The site on this target, an extracellular CFEM domain-containing membrane protein from the Fusarium oxysporum species complex, posed a mixed chemical problem. A nanobody had to cover a helical face of small and polar side chains, accommodate a lysine, and also fit against two aromatic rings on neighbouring strands. Nothing here was measured: every structure and every effect on binding is a computed prediction.

Target sequence: MQFLSLLVLLAPVASSCGDNTYRCKNPDKSTAEEQAVTTKICSSLGNGYCYCNHRAEWFCDTFGEDINKFKRSCEDQGENWYWVDC

Starting nanobody: EVQLVESGGGLVQAGGSLRLSCVASGIGANVDFLAWYRQPPGNERDWVATILLGIIVYADSVKGRFTVSRDNAKNTLYLQMNSLEPEDTATYYCWDPMRNIWGQGTLVTVSS

Co-folded model of the target and the binder:
Amino acid sequence: MQFLSLLVLLAPVASSCGDNTYRCKNPDKSTAEEQAVTTKICSSLGNGYCYCNHRAEWFCDTFGEDINKFKRSCEDQGENWYWVDC
Amino acid sequence: EVQLVESGGGLVQAGGSLRLSCVASGIGANVDFLAWYRQPPGNERDWVATILLGIIVYADSVKGRFTVSRDNAKNTLYLQMNSLEPEDTATYYCWDPMRNIWGQGTLVTVSS
Repeated sequence: MQFLSLLVLLAPVASSCGDNTYRCKNPDKSTAEEQAVTTKICSSLGNGYCYCNHRAEWFCDTFGEDINKFKRSCEDQGENWYWVDC
Repeated sequence: EVQLVESGGGLVQAGGSLRLSCVASGIGANVDFLAWYRQPPGNERDWVATILLGIIVYADSVKGRFTVSRDNAKNTLYLQMNSLEPEDTATYYCWDPMRNIWGQGTLVTVSS
């Protein structure tokens, strides 16, 4: 069993979500469909990702003008599409 | 310590096809969450496609022409490019969004 100081530094982990992290949601769609929409918008903006632990879902890490671009893009997907923050 | 290495680029005539590879290596490397980007000569980097845990999304400009696939046993992500156009000329990069690690790129040149 290796000591804590070595294993923590060598194990890569996904970043936790901070401020201005968002995901597209739709109560009529599956989690997979929501993820596809979120991933397409986030990737098209060139933004990074984070894992939202309390929602157990992947979020887009936004900043600057991309904050409102992401939110509007979620809503523009059609009826019942919205966004949530982590 | 994850590294990404792209290959498969080259010169091809318009209407042709190429398959690019991105090999992930190092401790913890996998191909579950990767993206393809491209940088045309003298232009900004453009998003091409992303895979996240089996969900694949494409930029509108390549949808229907490009296909992402993977071979988990080889830790390799593929980009199959069909019906190539001169506008597809670029250096193609593989990106790990979780680690913010880029490959060195592979050049694709599409001649008319």

Numbering runs sequentially along each chain and follows no antibody scheme. At the start, the binder's Trp47, Thr50, Ile55 and Val57 lay along the target helix from Ala32 to Ser44. Binder Tyr37 and Thr50 hydrogen-bonded to target Ser43, and binder Asp60 formed a salt bridge with target Lys40. The binder's Phe33, Leu52, Pro97 and Met98 gathered around the target's Tyr49 and Trp58.

## Design 1

With p.Val57Asn, computed binding went down sharply. Binder Val57, in CDR2, had rested against target Ala36, Thr39 and Lys40, whereas the variant could not be placed reliably. A polar amide was probably a poor partner for the methyl and methylene groups there.

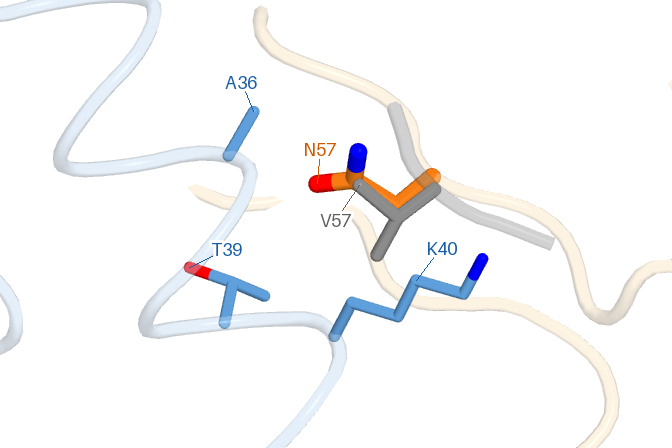
The p.Val57Asn mutation beside target Ala36, Thr39 and Lys40, with the old side chain gray, the new one orange and target residues blue. Only one of the repeated predictions is pictured each time, with dashes for its possible hydrogen bonds; a bond that most other predictions lack is treated as absent in the text.

## Design 2

The pair p.Ile55Ser + p.Val57Phe was predicted to be strongly deleterious. Binder Ile55, also in CDR2, had covered target Ala32, Gln35 and Ala36, next to the patch under Val57. No trustworthy pose emerged. Serine may have left a gap, or phenylalanine may have crowded the helix.

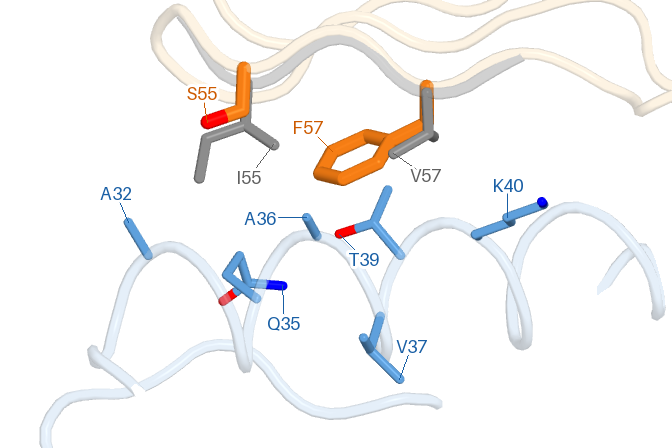
The p.Ile55Ser + p.Val57Phe variant laid onto the earlier pose, with target Ala32, Gln35, Ala36, Val37, Thr39 and Lys40.

## Design 3

By the score, p.Tyr58Phe + p.Pro97Gly was inferior to the starting design. The binder's CDR2 residue 58 only grazed target Lys40 with either ring. In CDR3, glycine gave up proline's contact with target Tyr49 and probably loosened the loop, although neither mutation was isolated.

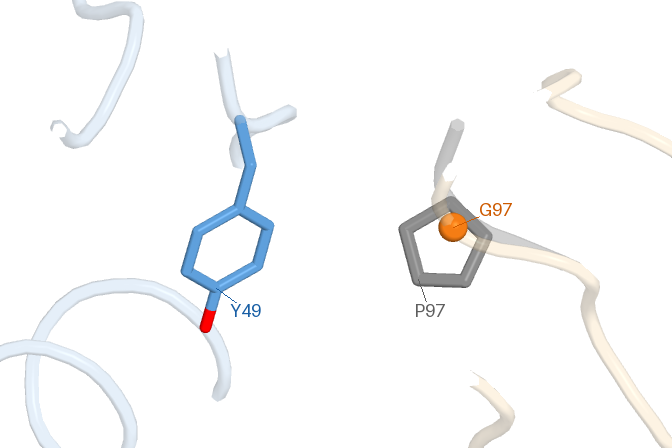
The p.Pro97Gly mutation near target Tyr49.

## Design 4

The mutation p.Thr50Ser was expected to hurt. Binder Thr50, in CDR2, both leaned on target Thr39 and hydrogen-bonded to Ser43, and with serine the pose became uncertain. Since serine keeps the hydroxyl, threonine's methyl group probably mattered, either for packing or for orienting that hydroxyl.

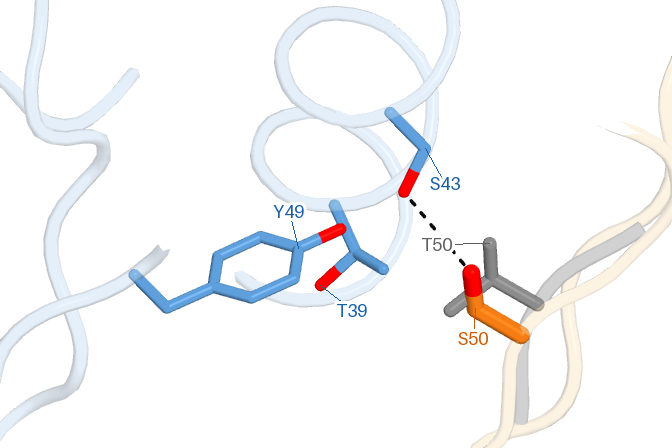
The p.Thr50Ser mutation with target Thr39, Ser43 and Tyr49.

## Design 5

Computed binding went up with p.Trp95Val, which became the best design so far. Binder Trp95, at the base of CDR3, had only brushed target Asn47, and valine made no persistent contact. The contacts did not explain the gain.

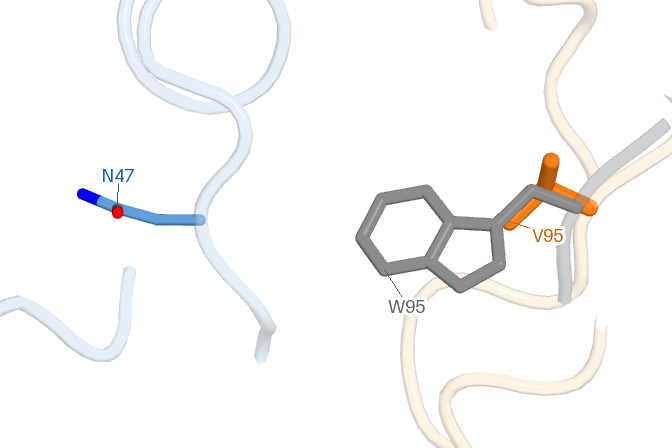
The p.Trp95Val mutation near target Asn47.

## Design 6

Added to the design carrying Val95, p.Thr50Asp scored as far inferior. The binder's threonine contacts with target Thr39 and Ser43 gave way to an unreliable pose. Aspartate, like serine, lacks the methyl group, and it probably also brought a charge that was costly to bury.

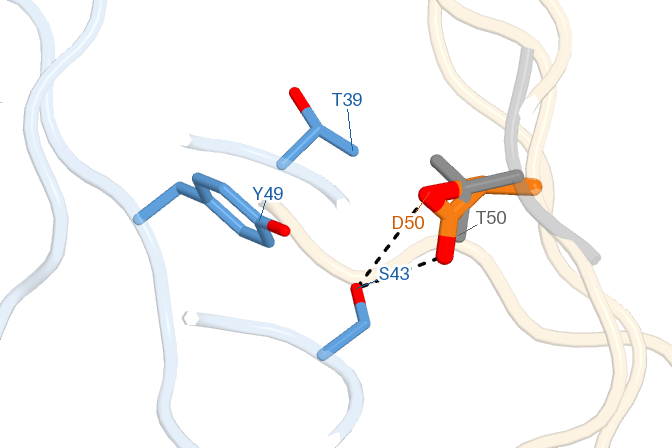
The p.Thr50Asp mutation with target Thr39, Ser43 and Tyr49.

## Design 7

The mutation p.Leu53Phe was predicted to be beneficial and joined Val95 in the best design so far. In the binder's CDR2, leucine had scarcely reached target Trp58, but phenylalanine settled against it. The longer, flat side chain probably offered the indole more nonpolar surface.

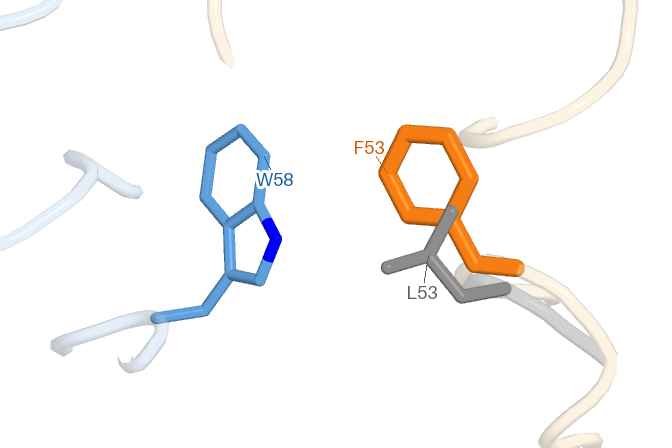
The p.Leu53Phe mutation beside target Trp58.

## Design 8

At the same binder position, p.Phe53Ile lowered computed binding, so phenylalanine stayed. Isoleucine made only marginal contact with target Trp58, much as leucine had. Hydrophobicity alone was apparently insufficient without the ring's reach and shape.

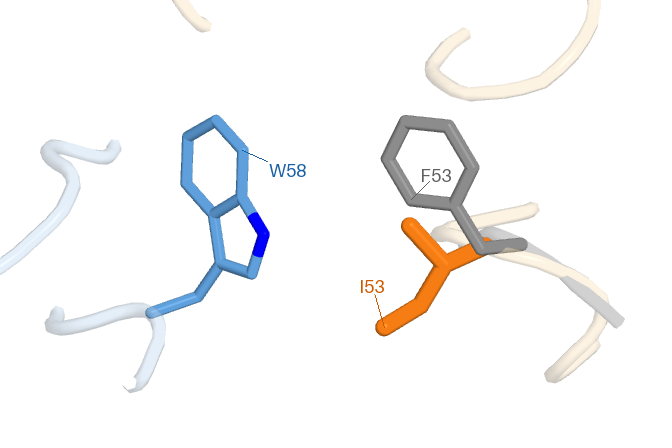
The p.Phe53Ile mutation beside target Trp58.

## Design 9

Together, p.Phe53Gly + p.Pro97Phe were expected to hurt badly. Glycine lost the contact with target Trp58, and although binder Phe97 still met target Tyr49, the pose shifted. Binder Met98 gained Tyr49, but binder Phe33 lost it and Leu52 left target Gln35. Either the missing ring or the added bulk could have driven this.

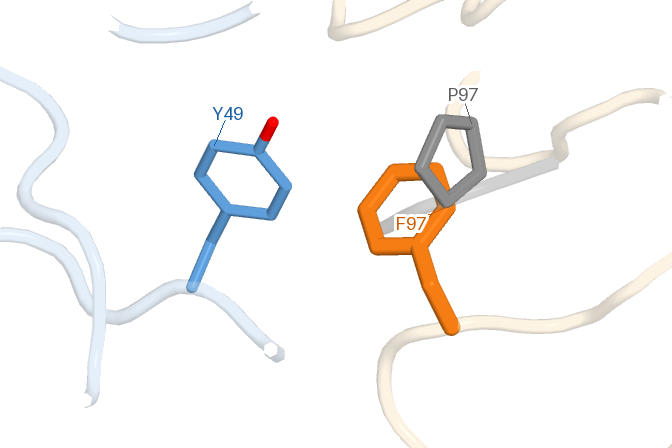
The p.Pro97Phe mutation beside target Tyr49.

## Design 10

Computed binding fell steeply with p.Phe33Asn + p.Tyr58Gln. Binder Phe33, in CDR1, had bridged target Tyr49 and Trp58, and asparagine held neither. Binder Leu52 also traded target Gln35 and Trp58 for Thr39, while Gln58 still just skimmed target Lys40. Losing the bridge was a plausible cause, but the second mutation may have contributed.

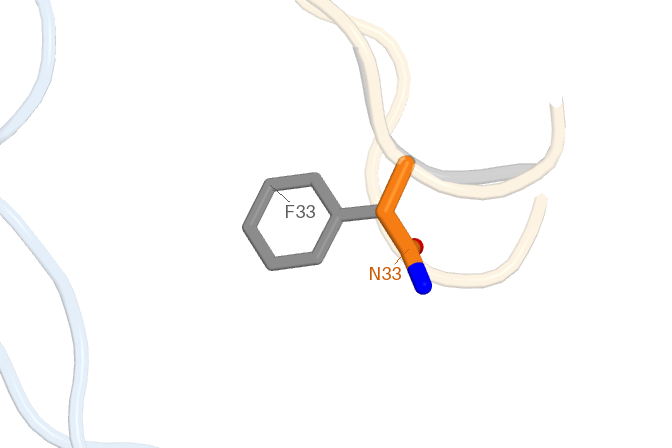
The p.Phe33Asn mutation, with the old binder laid onto the new pose and no target residue close enough to draw.

## Design 11

On its own, p.Tyr58Leu was predicted to be deleterious. The binder's tyrosine had made only a glancing contact with target Lys40, and leucine made no steady one. So small a change hardly accounted for the result.

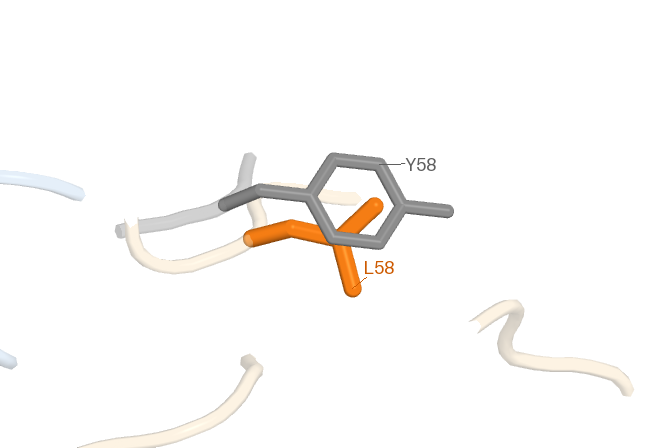
The p.Tyr58Leu mutation, with no target residue close enough to draw.

## Design 12

The score placed p.Tyr58Val below the best design so far. Valine kept the faint contact with target Lys40, so the interface again offered no explanation. The binder's tyrosine may instead have supported the shape of CDR2.

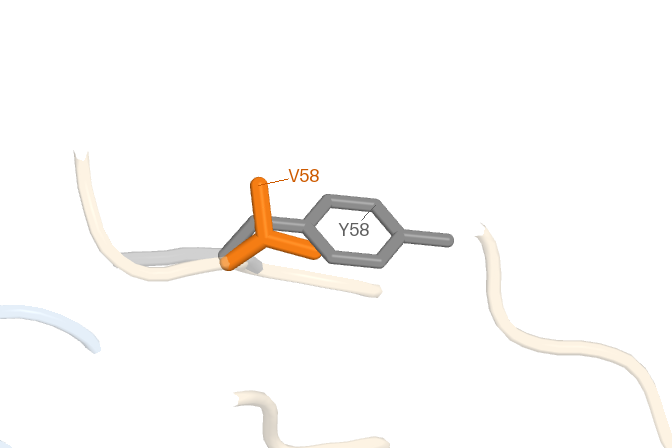
The p.Tyr58Val mutation, with no target residue near enough to show.

## Design 13

For p.Phe33Ile + p.Tyr58Val, the predicted loss was large. Binder Ile33 kept target Trp58 but lost Tyr49, and binder Val58 remained at the fringe of target Lys40. Because p.Tyr58Val alone had cost less, the extra damage pointed to position 33, where a ring seemed necessary to span both target aromatics.

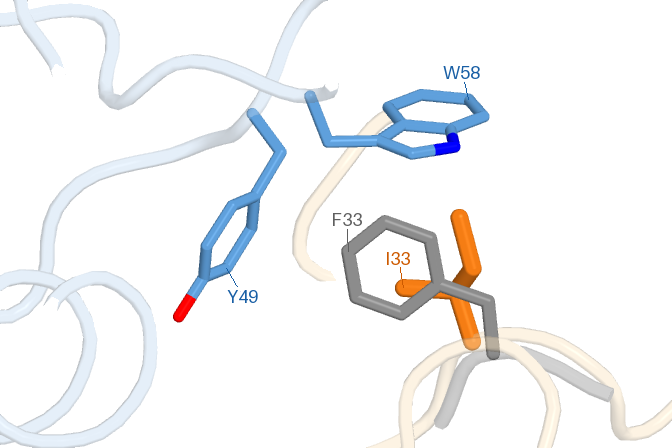
The p.Phe33Ile mutation with target Tyr49 and Trp58.

## Design 14

The combination p.Phe53Gly + p.Met98Lys was far inferior by the score. Binder Phe53 and CDR3 residue Met98 had both lain against target Trp58, and the variant had no dependable pose. Removing one nonpolar partner and charging another probably undermined that patch, though their shares could not be separated.

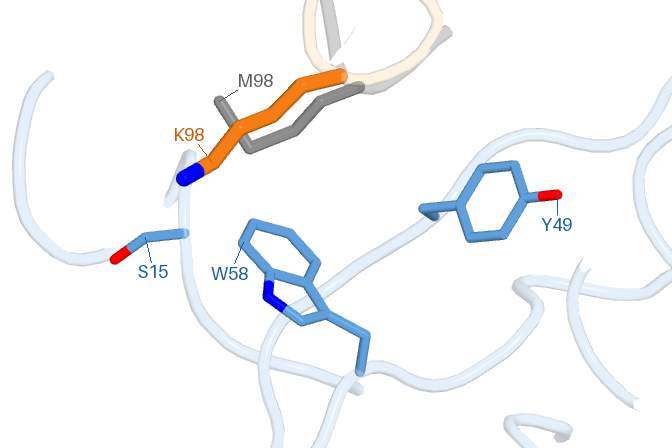
The p.Met98Lys mutation in the variant laid onto the earlier pose, with target Ser15, Tyr49 and Trp58.

## Design 15

With p.Pro97Ala, computed binding went down. Alanine still touched target Tyr49, so no lost partner explained the drop. Proline's ring probably supplied a closer fit or useful rigidity in the binder's CDR3.

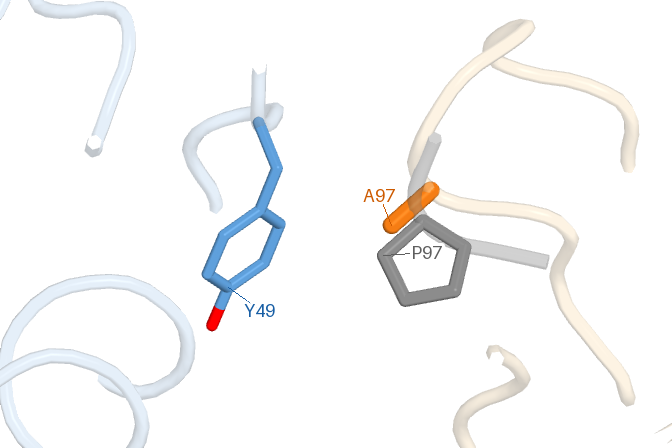
The p.Pro97Ala mutation beside target Tyr49.

## Design 16

The pair p.Thr50His + p.Tyr58Asp was expected to hurt considerably. Binder His50 hydrogen-bonded to both target Thr39 and Ser43, and Asp58 remained marginal to target Lys40, but the pose moved. Binder Phe33 lost target Tyr49 and Trp58, and Leu52 lost Gln35. New contacts from binder Leu52 to Thr39, Phe53 to Gln35 and Met98 to Tyr49 evidently did not compensate. Histidine's bulk may have displaced the binder, though aspartate could share responsibility.

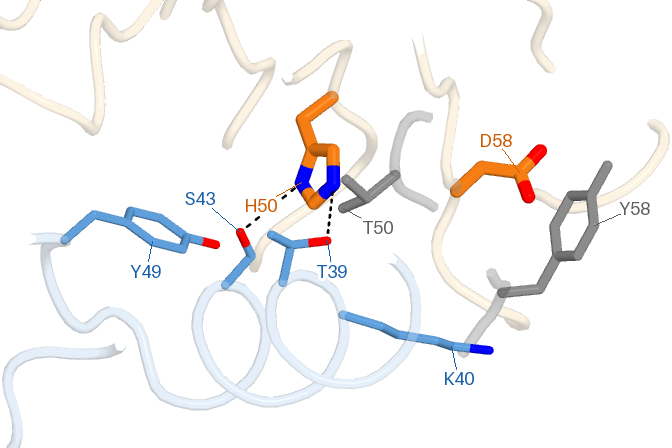
The p.Thr50His + p.Tyr58Asp mutations with target Thr39, Lys40, Ser43 and Tyr49.

## Design 17

The mutations p.Leu52Val + p.Met98Ile were superior by the score and were kept. In CDR2, binder Leu52 had by then contacted target Gln35, Tyr49 and Trp58, whereas valine sat against Gln35 and Thr39. Binder Ile98 retained target Trp58, and binder Pro97 gained a backbone-to-backbone hydrogen bond with target Tyr49. The compact, branched side chains may have let CDR3 settle closer, but neither could be credited alone.

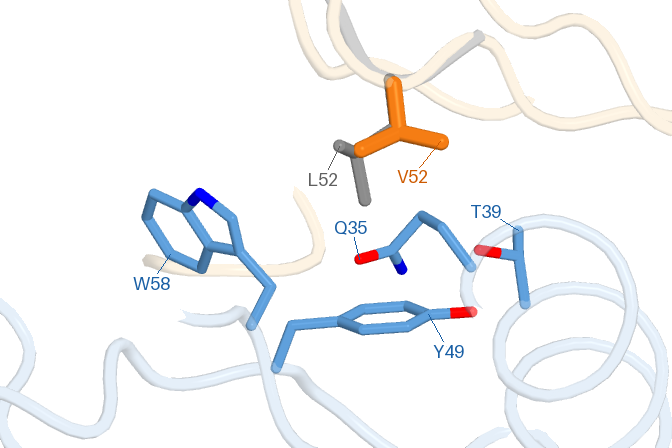
The p.Leu52Val mutation with target Gln35, Thr39, Tyr49 and Trp58.

## The overall best design

Design 17 was the overall best, carrying p.Leu52Val + p.Leu53Phe + p.Trp95Val + p.Met98Ile. Its computed binding was far above that of the start, and its interface was predicted with confidence.

Final nanobody: EVQLVESGGGLVQAGGSLRLSCVASGIGANVDFLAWYRQPPGNERDWVATIVFGIIVYADSVKGRFTVSRDNAKNTLYLQMNSLEPEDTATYYCVDPIRNIWGQGTLVTVSS

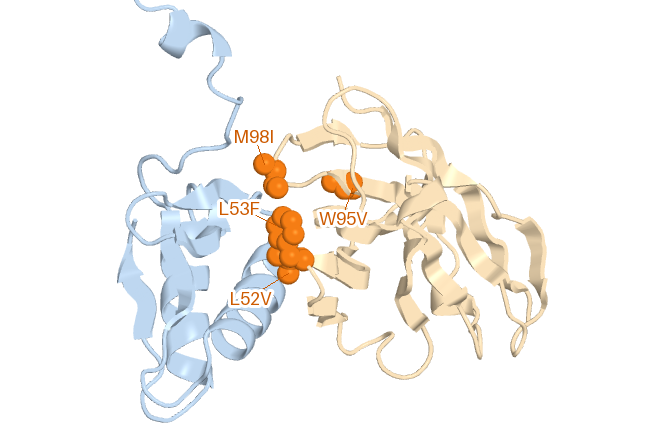
The whole final complex, with the target pale blue, the binder pale orange and side chains that differ from the start as orange spheres.

Along the target helix, the predictions favored branched nonpolar binder residues, Val52, Ile55 and Val57, with Thr50 supplying both packing and a hydrogen bond to target Ser43. The binder's framework contacts from Tyr37, Trp47 and Asp60 persisted but were never varied. Around target Tyr49 and Trp58, the predictions favored aromatic rings at binder positions 33 and 53, proline at 97 and a nonpolar residue such as isoleucine at 98. They also preferred valine to tryptophan at binder position 95 and tyrosine at binder position 58, for reasons the contacts did not reveal. They argued against polar or charged groups on the nonpolar patches, against replacing Thr50 or Pro97, and against giving up aromatic packing for an extra hydrogen bond.